# Minibinder design against acylphosphatase

The starting design was a helical minibinder of 81 residues, modelled against an acylphosphatase from a bilaterian animal.

Target sequence: MLCHFSIPCVSDSMATGSGNVGSKETTNVSFVSCDFEVFGTVQGVFFRKHTQKEATKLNLVGWVKNASSGTVQGHMEGRKDNINKMKTWLRTTGSPKSKITKADFSNEKTITQLNGTSFNVNK

Starting binder: QRRKDLRRFIEVSREQLRLMRELEKIAGKPESDPERKRIWRLAQKYDAEQWRLMDEFNEKNGVSDDEFEKLVLEEEAKLDQ

Here is the predicted structure of the unmutated complex.
């Protein structure tokens, strides 16, 4: 469990002299959770498959689907630096035949445990 | 034979794109609109057919999804010349 917690822990209730220790072996890793929606020519161009591939490379979990709005929507969770890299990829890159006009991100929050083990395409 | 299979996939993909453009024209209507629902359901049917054609091709030819996409892109580039 890392010394840096999102929430105060019991140990900070006492400025105890017994242990001015940071957490050690088992660190608490905080992750970022957010939703995304990608606009443009993004359906029918392998976008979901490339999203899965990139997210997996970045050790993200979540899912992606085609939406009736014509957009691609999804959810991703992982380390903040990799979430930021994925945001850039979703804004600027996508699949070879895609044309991205914008990417929106919402419901961003810090979480302490990933809600899944893989990044999946929802068909 | 491979080439014919790739062209069938491209045809299905292009039809899905056409349907998505039609859906875009009425995107201001609510998702409950009967015409929006009908077009979306048909687009989903073509999407499912794309996945089926890809899976069938890959099983028959012993190729990965990545190689399939590469072959499709190469074949589509020839059609666009």
């Amino acid at each position: 469990m890392l010394c840096h917690f999102s929430i105060p822990c019991v140990s900070d209730s006492m400025a105890t002299g017994s242990g001015n220790v940071g957490s050690k072996e088992t660190t608490n890793v905080s992750f970022v959770s957010c939703d995304f929606e990608v606009f443009g020519t993004v359906q029918g161009v392998f976008f979901r498959k490339h999203t899965q591939k990139e997210a997996t490379k970045l050790n993200l979990v979540g899912w992606v689907k085609n939406a009736s709005s014509g957009t691609v929507q999804g959810h991703m969770e992982g380390r903040k630096d990799n979430i930021n890299k994925m945001k850039t990829w979703l804004r600027t890159t996508g699949s070879p035949k895609s044309k991205i006009t914008k990417a929106d991100f919402s419901n961003e929050k810090t979480i302490t445990q990933l809600n899944g083990t893989s990044f999946n395409v929802n068909k | 034979q491979r080439r014919k299979d790739l062209r069938r996939f491209i045809e299905v993909s292009r039809e899905q794109l056409r349907l998505m453009r039609e859906l875009e024209k009425i995107a201001g209507k609510p998702e409950s609109d009967p015409e929006r629902k009908r077009i979306w359901r048909l687009a989903q049917k073509y999407d499912a057919e794309q996945w089926r054609l890809m899976d069938e091709f890959n099983e028959k030819n012993g190729v990965s999804d990545d190689e399939f996409e590469k072959l499709v892109l190469e074949e589509e580039a020839k059609l666009d010349q």

Binder helix 1 met the target's loop residues Q43 and F46. Helix 2 lay along the target's N66 to S68 and also reached R48, V121 and K123. Helix 3 faced the target's F46 and K97 and presented acidic side chains to a target helix bearing K49, H50 and K53.

Every structure and binding outcome described here was predicted by computation, and none was measured. Each variant was made by one or two swaps in the incumbent, the best design up to that point, and compared with it.

## 1. W40N

The binder's W40, in helix 2, lay across the target's N66, A67 and S68. The prediction was that W40N might render the binder far less potent than the incumbent, and it was dropped. Asparagine reached only S68, and a new hydrogen bond from binder Q16 to the target's G44 backbone did not compensate. The small amide probably could not replace the broad indole surface.

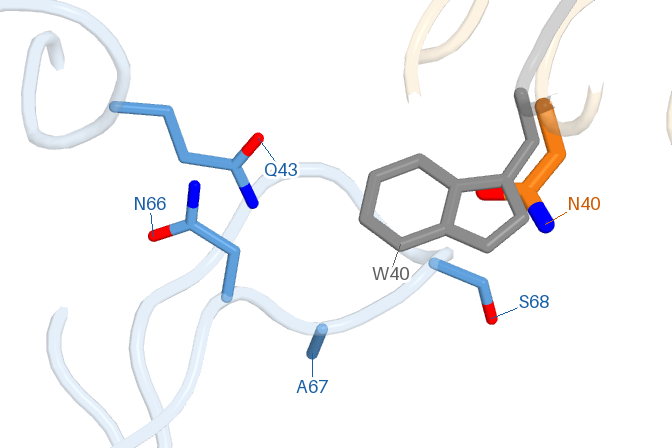
W40N near target Q43, N66, A67 and S68, with the old side chain gray, the new one orange and target residues blue. In every panel, a dashed line is a polar contact in that particular model; the text goes by what most predictions agree on, which may be fewer bonds.

## 2. L73Y

In binder helix 3, L73 rested against the target's K97. L73Y left the design a stronger predicted binder and became the incumbent. Tyrosine kept K97 and added the target's F46 and P96. Aromatic rings pair well with phenylalanine, proline and the aliphatic stem of lysine, so the gain plausibly came from bridging these two target loops.

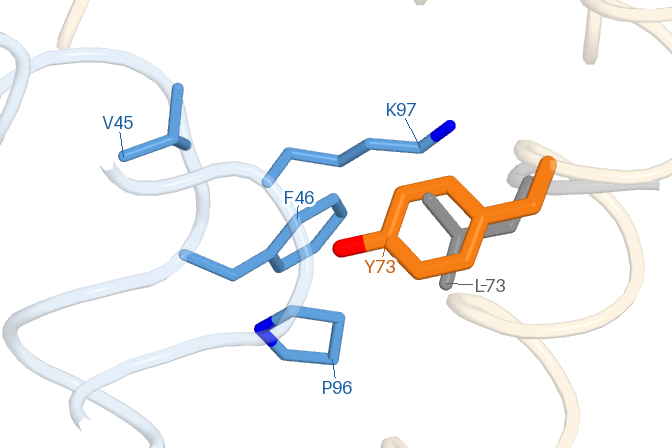
L73Y beside target V45, F46, P96 and K97.

## 3. E69Q

The binder's E69, in helix 3, touched the target's F46 and H50 and hydrogen-bonded to the histidine. The E69Q variant looked like a far worse binder in the models and was discarded. Glutamine made the same contacts, so they do not explain the loss. The missing negative charge may have mattered beside the target's lysine-bearing helix.

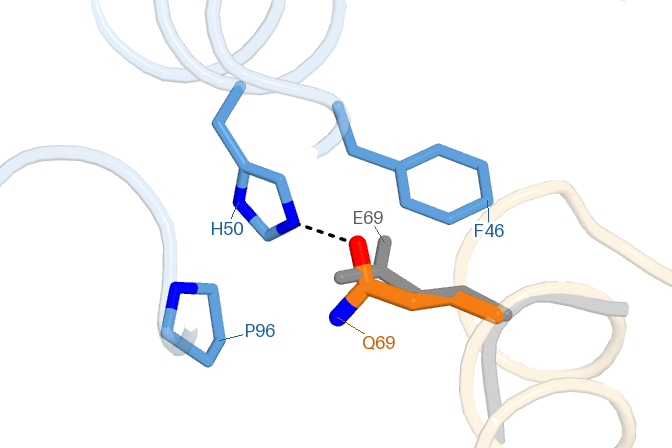
E69Q with target F46, H50 and P96.

## 4. R36Y and Y73I

Binder R36, in helix 2, hydrogen-bonded to the target's S68 backbone, while Y73 spanned target F46, P96 and K97. Together, the swaps were expected to render the binder far less potent, and neither was kept.

Y36 preserved the backbone bond, but I73 lost F46 and only grazed P96 and K97. Binder Q16 gained a hydrogen bond to the target's G44 backbone, and binder E76 a salt bridge to K97. Losing the ring at 73 is a plausible cause, though neither swap was tested alone.

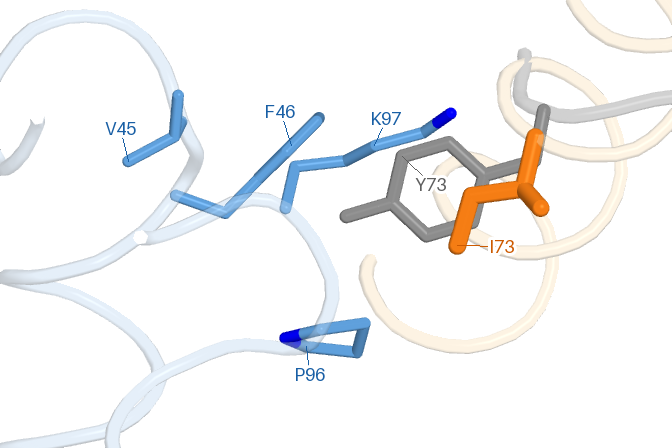
Y73I beside target V45, F46, P96 and K97.

## 5. W40M

This swap put methionine in place of the tryptophan covering target N66, A67 and S68. It left a much weaker predicted binder, so W40 stayed. M40 touched only S68, and binder R36 lost its bond to that residue's backbone, although binder D47 gained one to target N66. With both a polar and a hydrophobic replacement faring badly, the size and flatness of the indole seemed to matter.

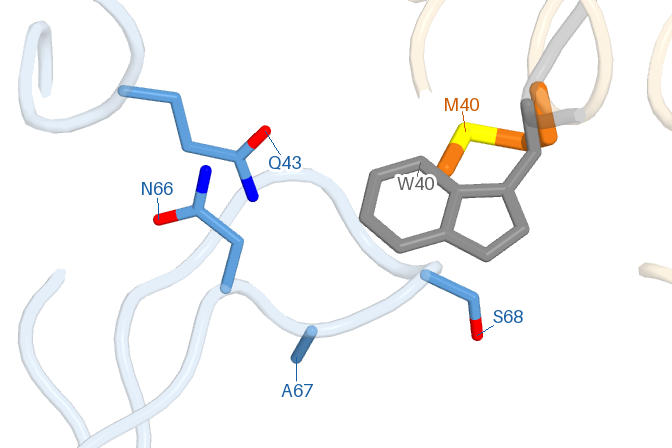
W40M near target Q43, N66, A67 and S68.

## 6. D47E

The binder's D47, in helix 2, formed a salt bridge with the target's R48. The D47E variant looked far worse in predicted binding and was set aside. Glutamate kept the bridge, leaned against R48 and added a hydrogen bond to target N66, so the contacts do not account for the outcome. The extra methylene may have been awkward to accommodate.

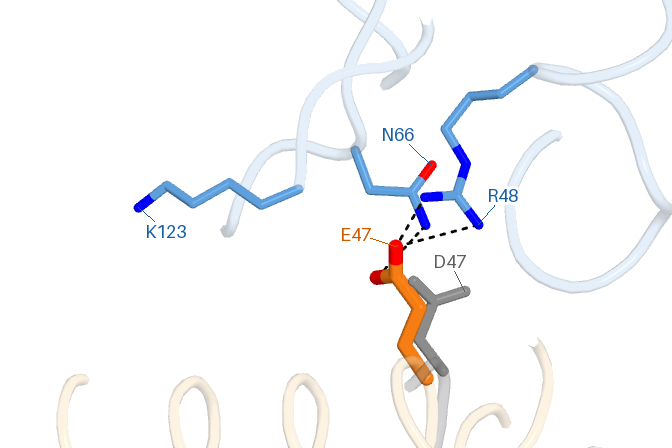
D47E with target R48, N66 and K123.

## 7. M54V

M54, in binder helix 2, only brushed the target's F46. The models suggested that M54V might render the binder less potent, and methionine was retained. Valine made no lasting target contact, while binder D65 gained a backbone hydrogen bond to target K49. The shorter, beta-branched side chain may have supported the helix or the surroundings of F46 less well.

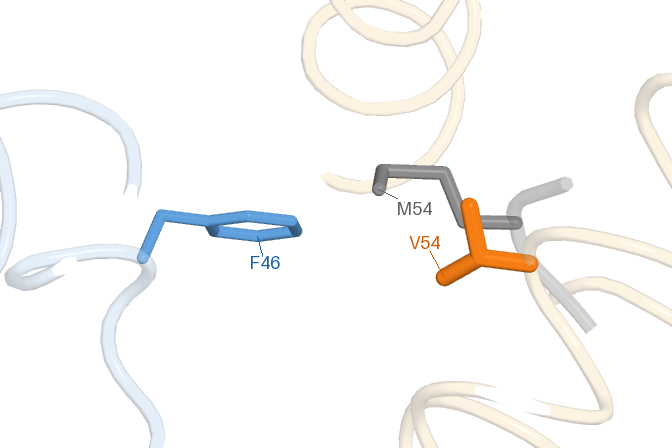
M54V near target F46.

## 8. D65Y

Binder D65, in helix 3, lay against the target's K49 and formed a salt bridge with it. D65Y left the design weaker in computed binding and was not carried forward. Tyrosine still touched the lysine but could not pair with its charge, which probably explained the decline.

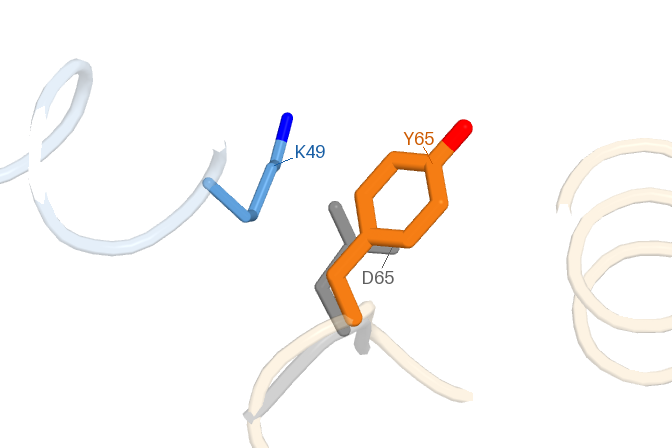
D65Y beside target K49.

## 9. D47N

Here the aspartate paired with target R48 became a neutral amide of similar size. The D47N variant looked like a far worse binder in the prediction, and the incumbent stood. The salt bridge gave way to an ordinary hydrogen bond. Taken with D47E, this suggested that the position needed both a negative charge and a short reach.

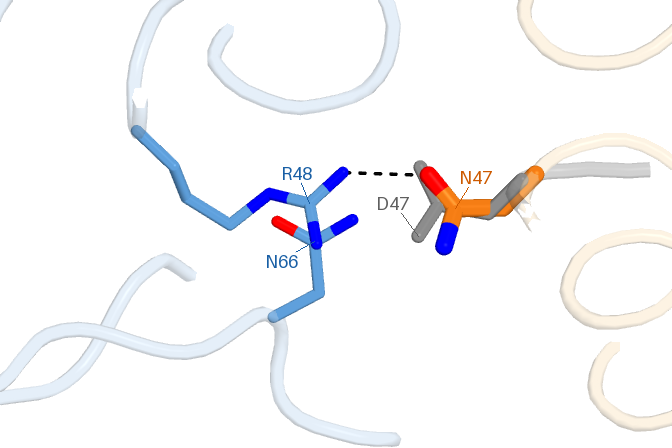
D47N with target R48 and N66.

## 10. Q16D

In binder helix 1, Q16 made glancing contact with the target's Q43, G44 and N66. Q16D was predicted to render the binder far less potent and was rejected. The variant could not be placed reliably on the target, so its contacts offered no explanation. One possibility is that a carboxylate was poorly tolerated so near the loop's backbone carbonyls.

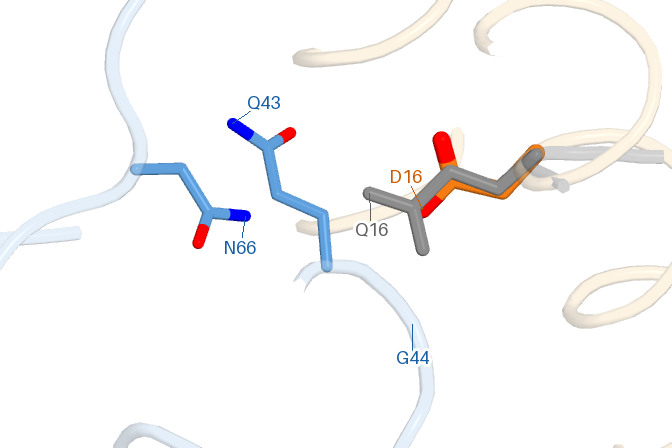
Q16D, with the variant superimposed on the earlier design's pose, near target Q43, G44 and N66.

## 11. A48R

The binder's A48, in helix 2, had no persistent contact with the target. A48R left it about equally good as a predicted binder, and the incumbent was unchanged. Arginine found no regular partner either, suggesting that this position lay outside the interface.

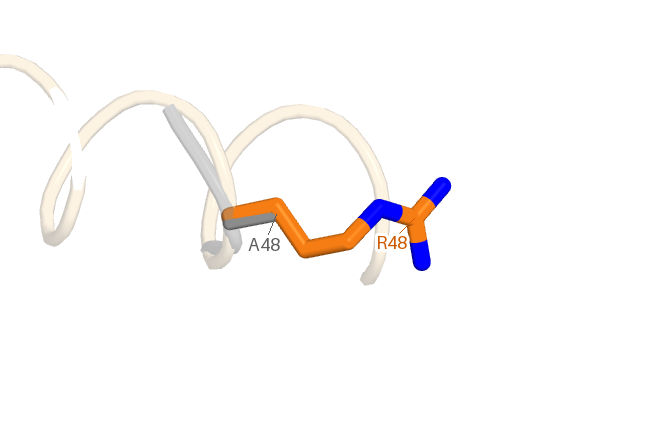
A48R, with no target residue close enough to draw.

## 12. E31Y and Y73I

E31, in the loop after binder helix 1, hydrogen-bonded to the target's S68, and Y73 contacted target F46, P96 and K97. The double variant looked like a worse binder in the models, and both swaps were dropped.

Y31 traded its hydrogen bond for contact with target S69. I73 disengaged from the target, and binder F68 lost F46. Binder W40 and Q44 gained hydrogen bonds to target Q43, and W40 also bonded to the A67 backbone. Poorer coverage of F46 may have outweighed these additions, but the swaps' separate effects remained unknown.

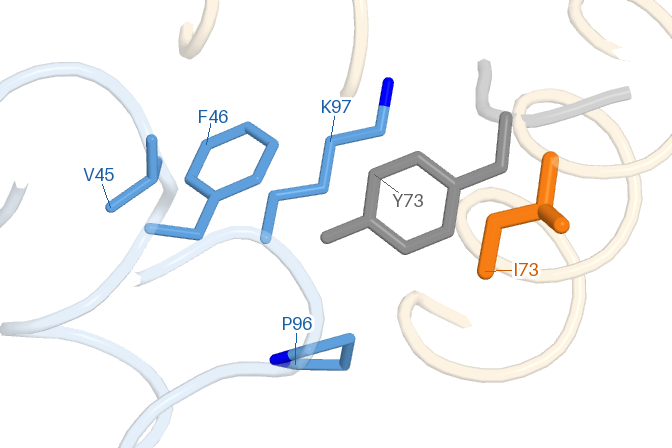
Y73I near target V45, F46, P96 and K97.

## 13. F9M and Q50E

Binder F9, in helix 1, rested on the target's F46, and binder Q50, in helix 2, skimmed target G44. The pair was expected to leave the binder about as potent as the incumbent and was not adopted. M9 still met F46 and E50 still skimmed G44, though binder Y73 lost target P96. Unless opposing effects cancelled, a flexible hydrophobic side chain could serve at position 9.

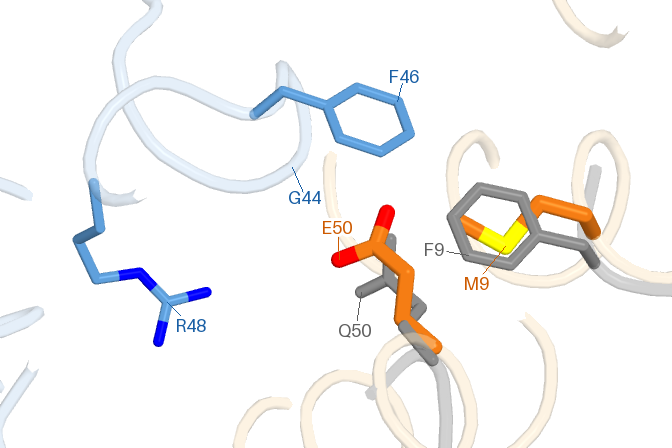
F9M and Q50E with target G44, F46 and R48.

## 14. Q50H

The binder's Q50, with its faint contact to target G44, was next swapped alone. Q50H left predicted binding about the same, and glutamine stayed. Histidine made no consistent target contact, so the original one had probably contributed little.

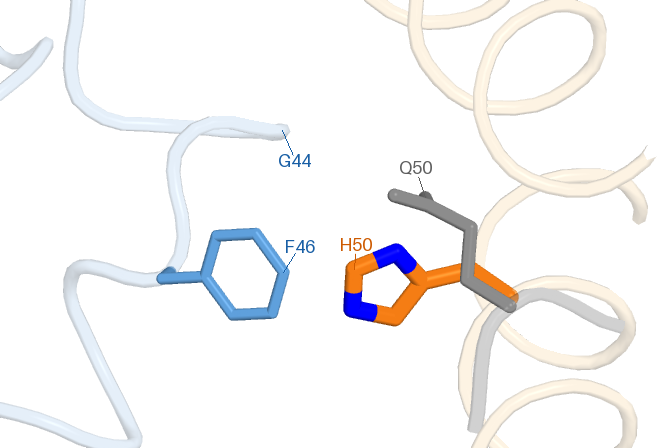
The binder's Q50H near target G44 and F46.

## 15. R36K and D47N

These helix 2 swaps altered the arginine bonded to the target's S68 backbone and the aspartate paired with target R48. The variant looked like a far worse binder by computation and was discarded. K36 lost regular contact with the target, and N47 again offered R48 only a hydrogen bond. Since D47N alone had caused a large predicted loss, the cost of R36K could not be judged.

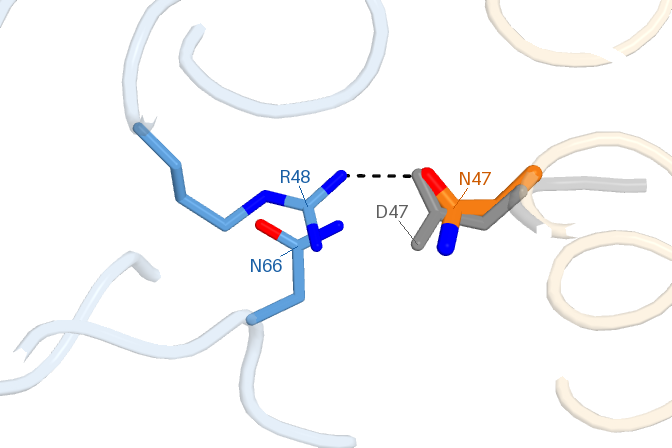
D47N beside target R48 and N66.

## 16. F68M

The binder's F68, in helix 3, sat against the target's F46. The prediction indicated that F68M might render the binder less potent, so phenylalanine was kept. Methionine did not maintain the contact, suggesting that a rigid aromatic ring suited this side of F46 better.

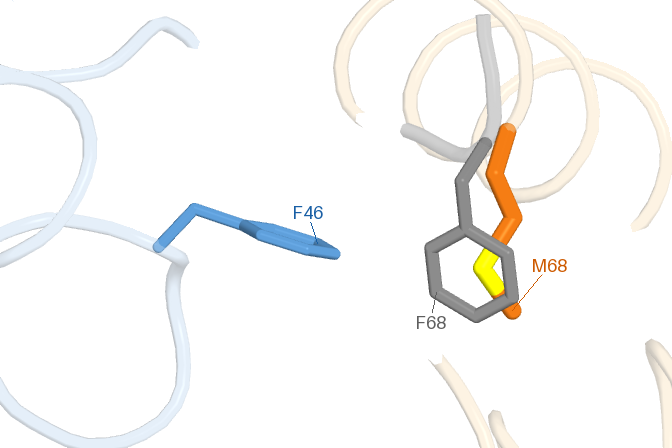
F68M near target F46.

## 17. L17N

L17, in binder helix 1, lightly touched the target's T41, Q43 and V45. L17N left the design a stronger predicted binder and joined L73Y in the incumbent.

Asparagine itself only brushed Q43. The gains came elsewhere, as binder M20, A27 and W51 met target G70, S69 and V45, respectively. A smaller, polar residue may have let helix 1 settle more comfortably against the target's loop.

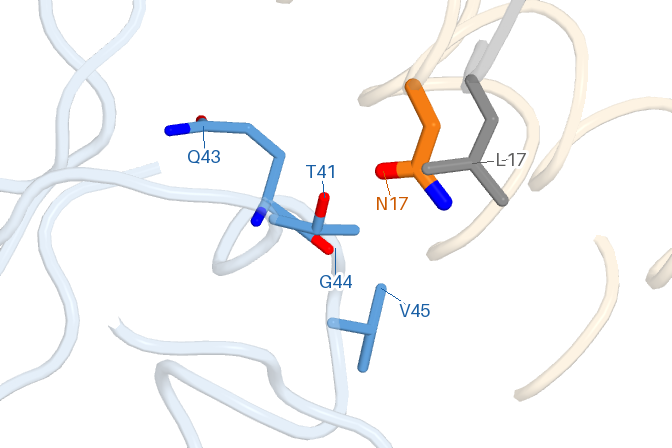
L17N with target T41, Q43, G44 and V45.

## 18. M20A and E24Q

In binder helix 1, M20 contacted the target's Q43, N66 and G70, while E24 only grazed F39, G40, S69 and G70. The combined variant looked like a better binder in the models, and both swaps were kept.

A20 retained Q43 and G70. Q24 hydrogen-bonded to the backbones of G40 and G70, made a main-chain hydrogen bond with S69 and nestled against G70 and T71. Binder Q16 now contacted target G44, N17 bonded to the Q43 backbone, and D65 gained a backbone bond to K49. Binder W51 lost target V45 and K49, and M54 lost V45.

Alanine may have made room for a close approach, while glutamine, unlike glutamate, could donate hydrogen bonds to backbone carbonyls. Neither swap could be credited alone.

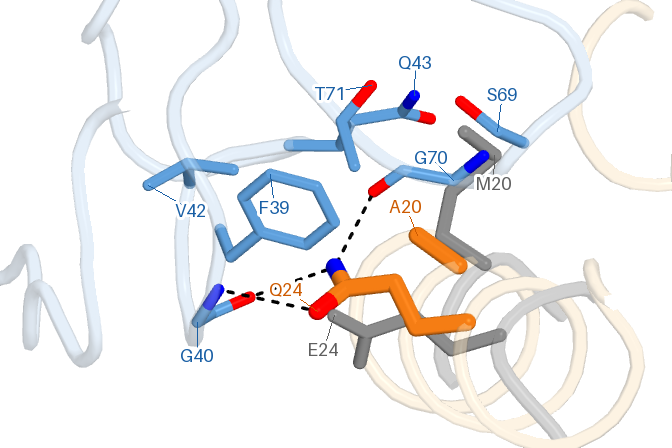
M20A and E24Q with target F39, G40, Q43, S69, G70 and T71.

## The resulting design

The best design carried L17N, M20A, E24Q and L73Y. It was predicted to bind far better than the start, with a confidently modelled interface.

Final binder: QRRKDLRRFIEVSREQNRLARELQKIAGKPESDPERKRIWRLAQKYDAEQWRLMDEFNEKNGVSDDEFEKLVYEEEAKLDQ

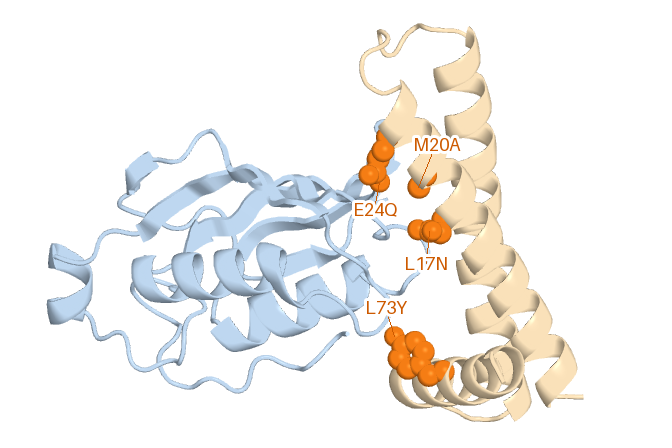
The whole final complex, with the target pale blue, the binder pale orange and side chains that differ from the start as orange spheres.

## What this target wants from a binder

The predictions favored aromatic coverage of the target's F46, with phenylalanine at binder position 68 and tyrosine at 73, which also reached P96 and K97. Position 9 appeared to accept methionine. Over target N66 to S68, they favored tryptophan at 40, with binder E31 and R36 supplying nearby hydrogen bonds.

They also favored acids facing the target's basic side chains: aspartate specifically at binder position 47 for R48, and D65 and E69 near K49 and H50. Binder D66 paired with K49 and K53 but was never varied. Along the target's G40 to G44 and S69 to T71, the preferred combination was amides at binder positions 16, 17 and 24 around a small residue at 20.

The models argued against shrinking the aromatics at 40, 68 and 73, neutralizing the tested acids at 47, 65 and 69, lengthening D47, or placing aspartate at 16 or valine at 54. Swaps at binder positions 48 and 50 made little predicted difference.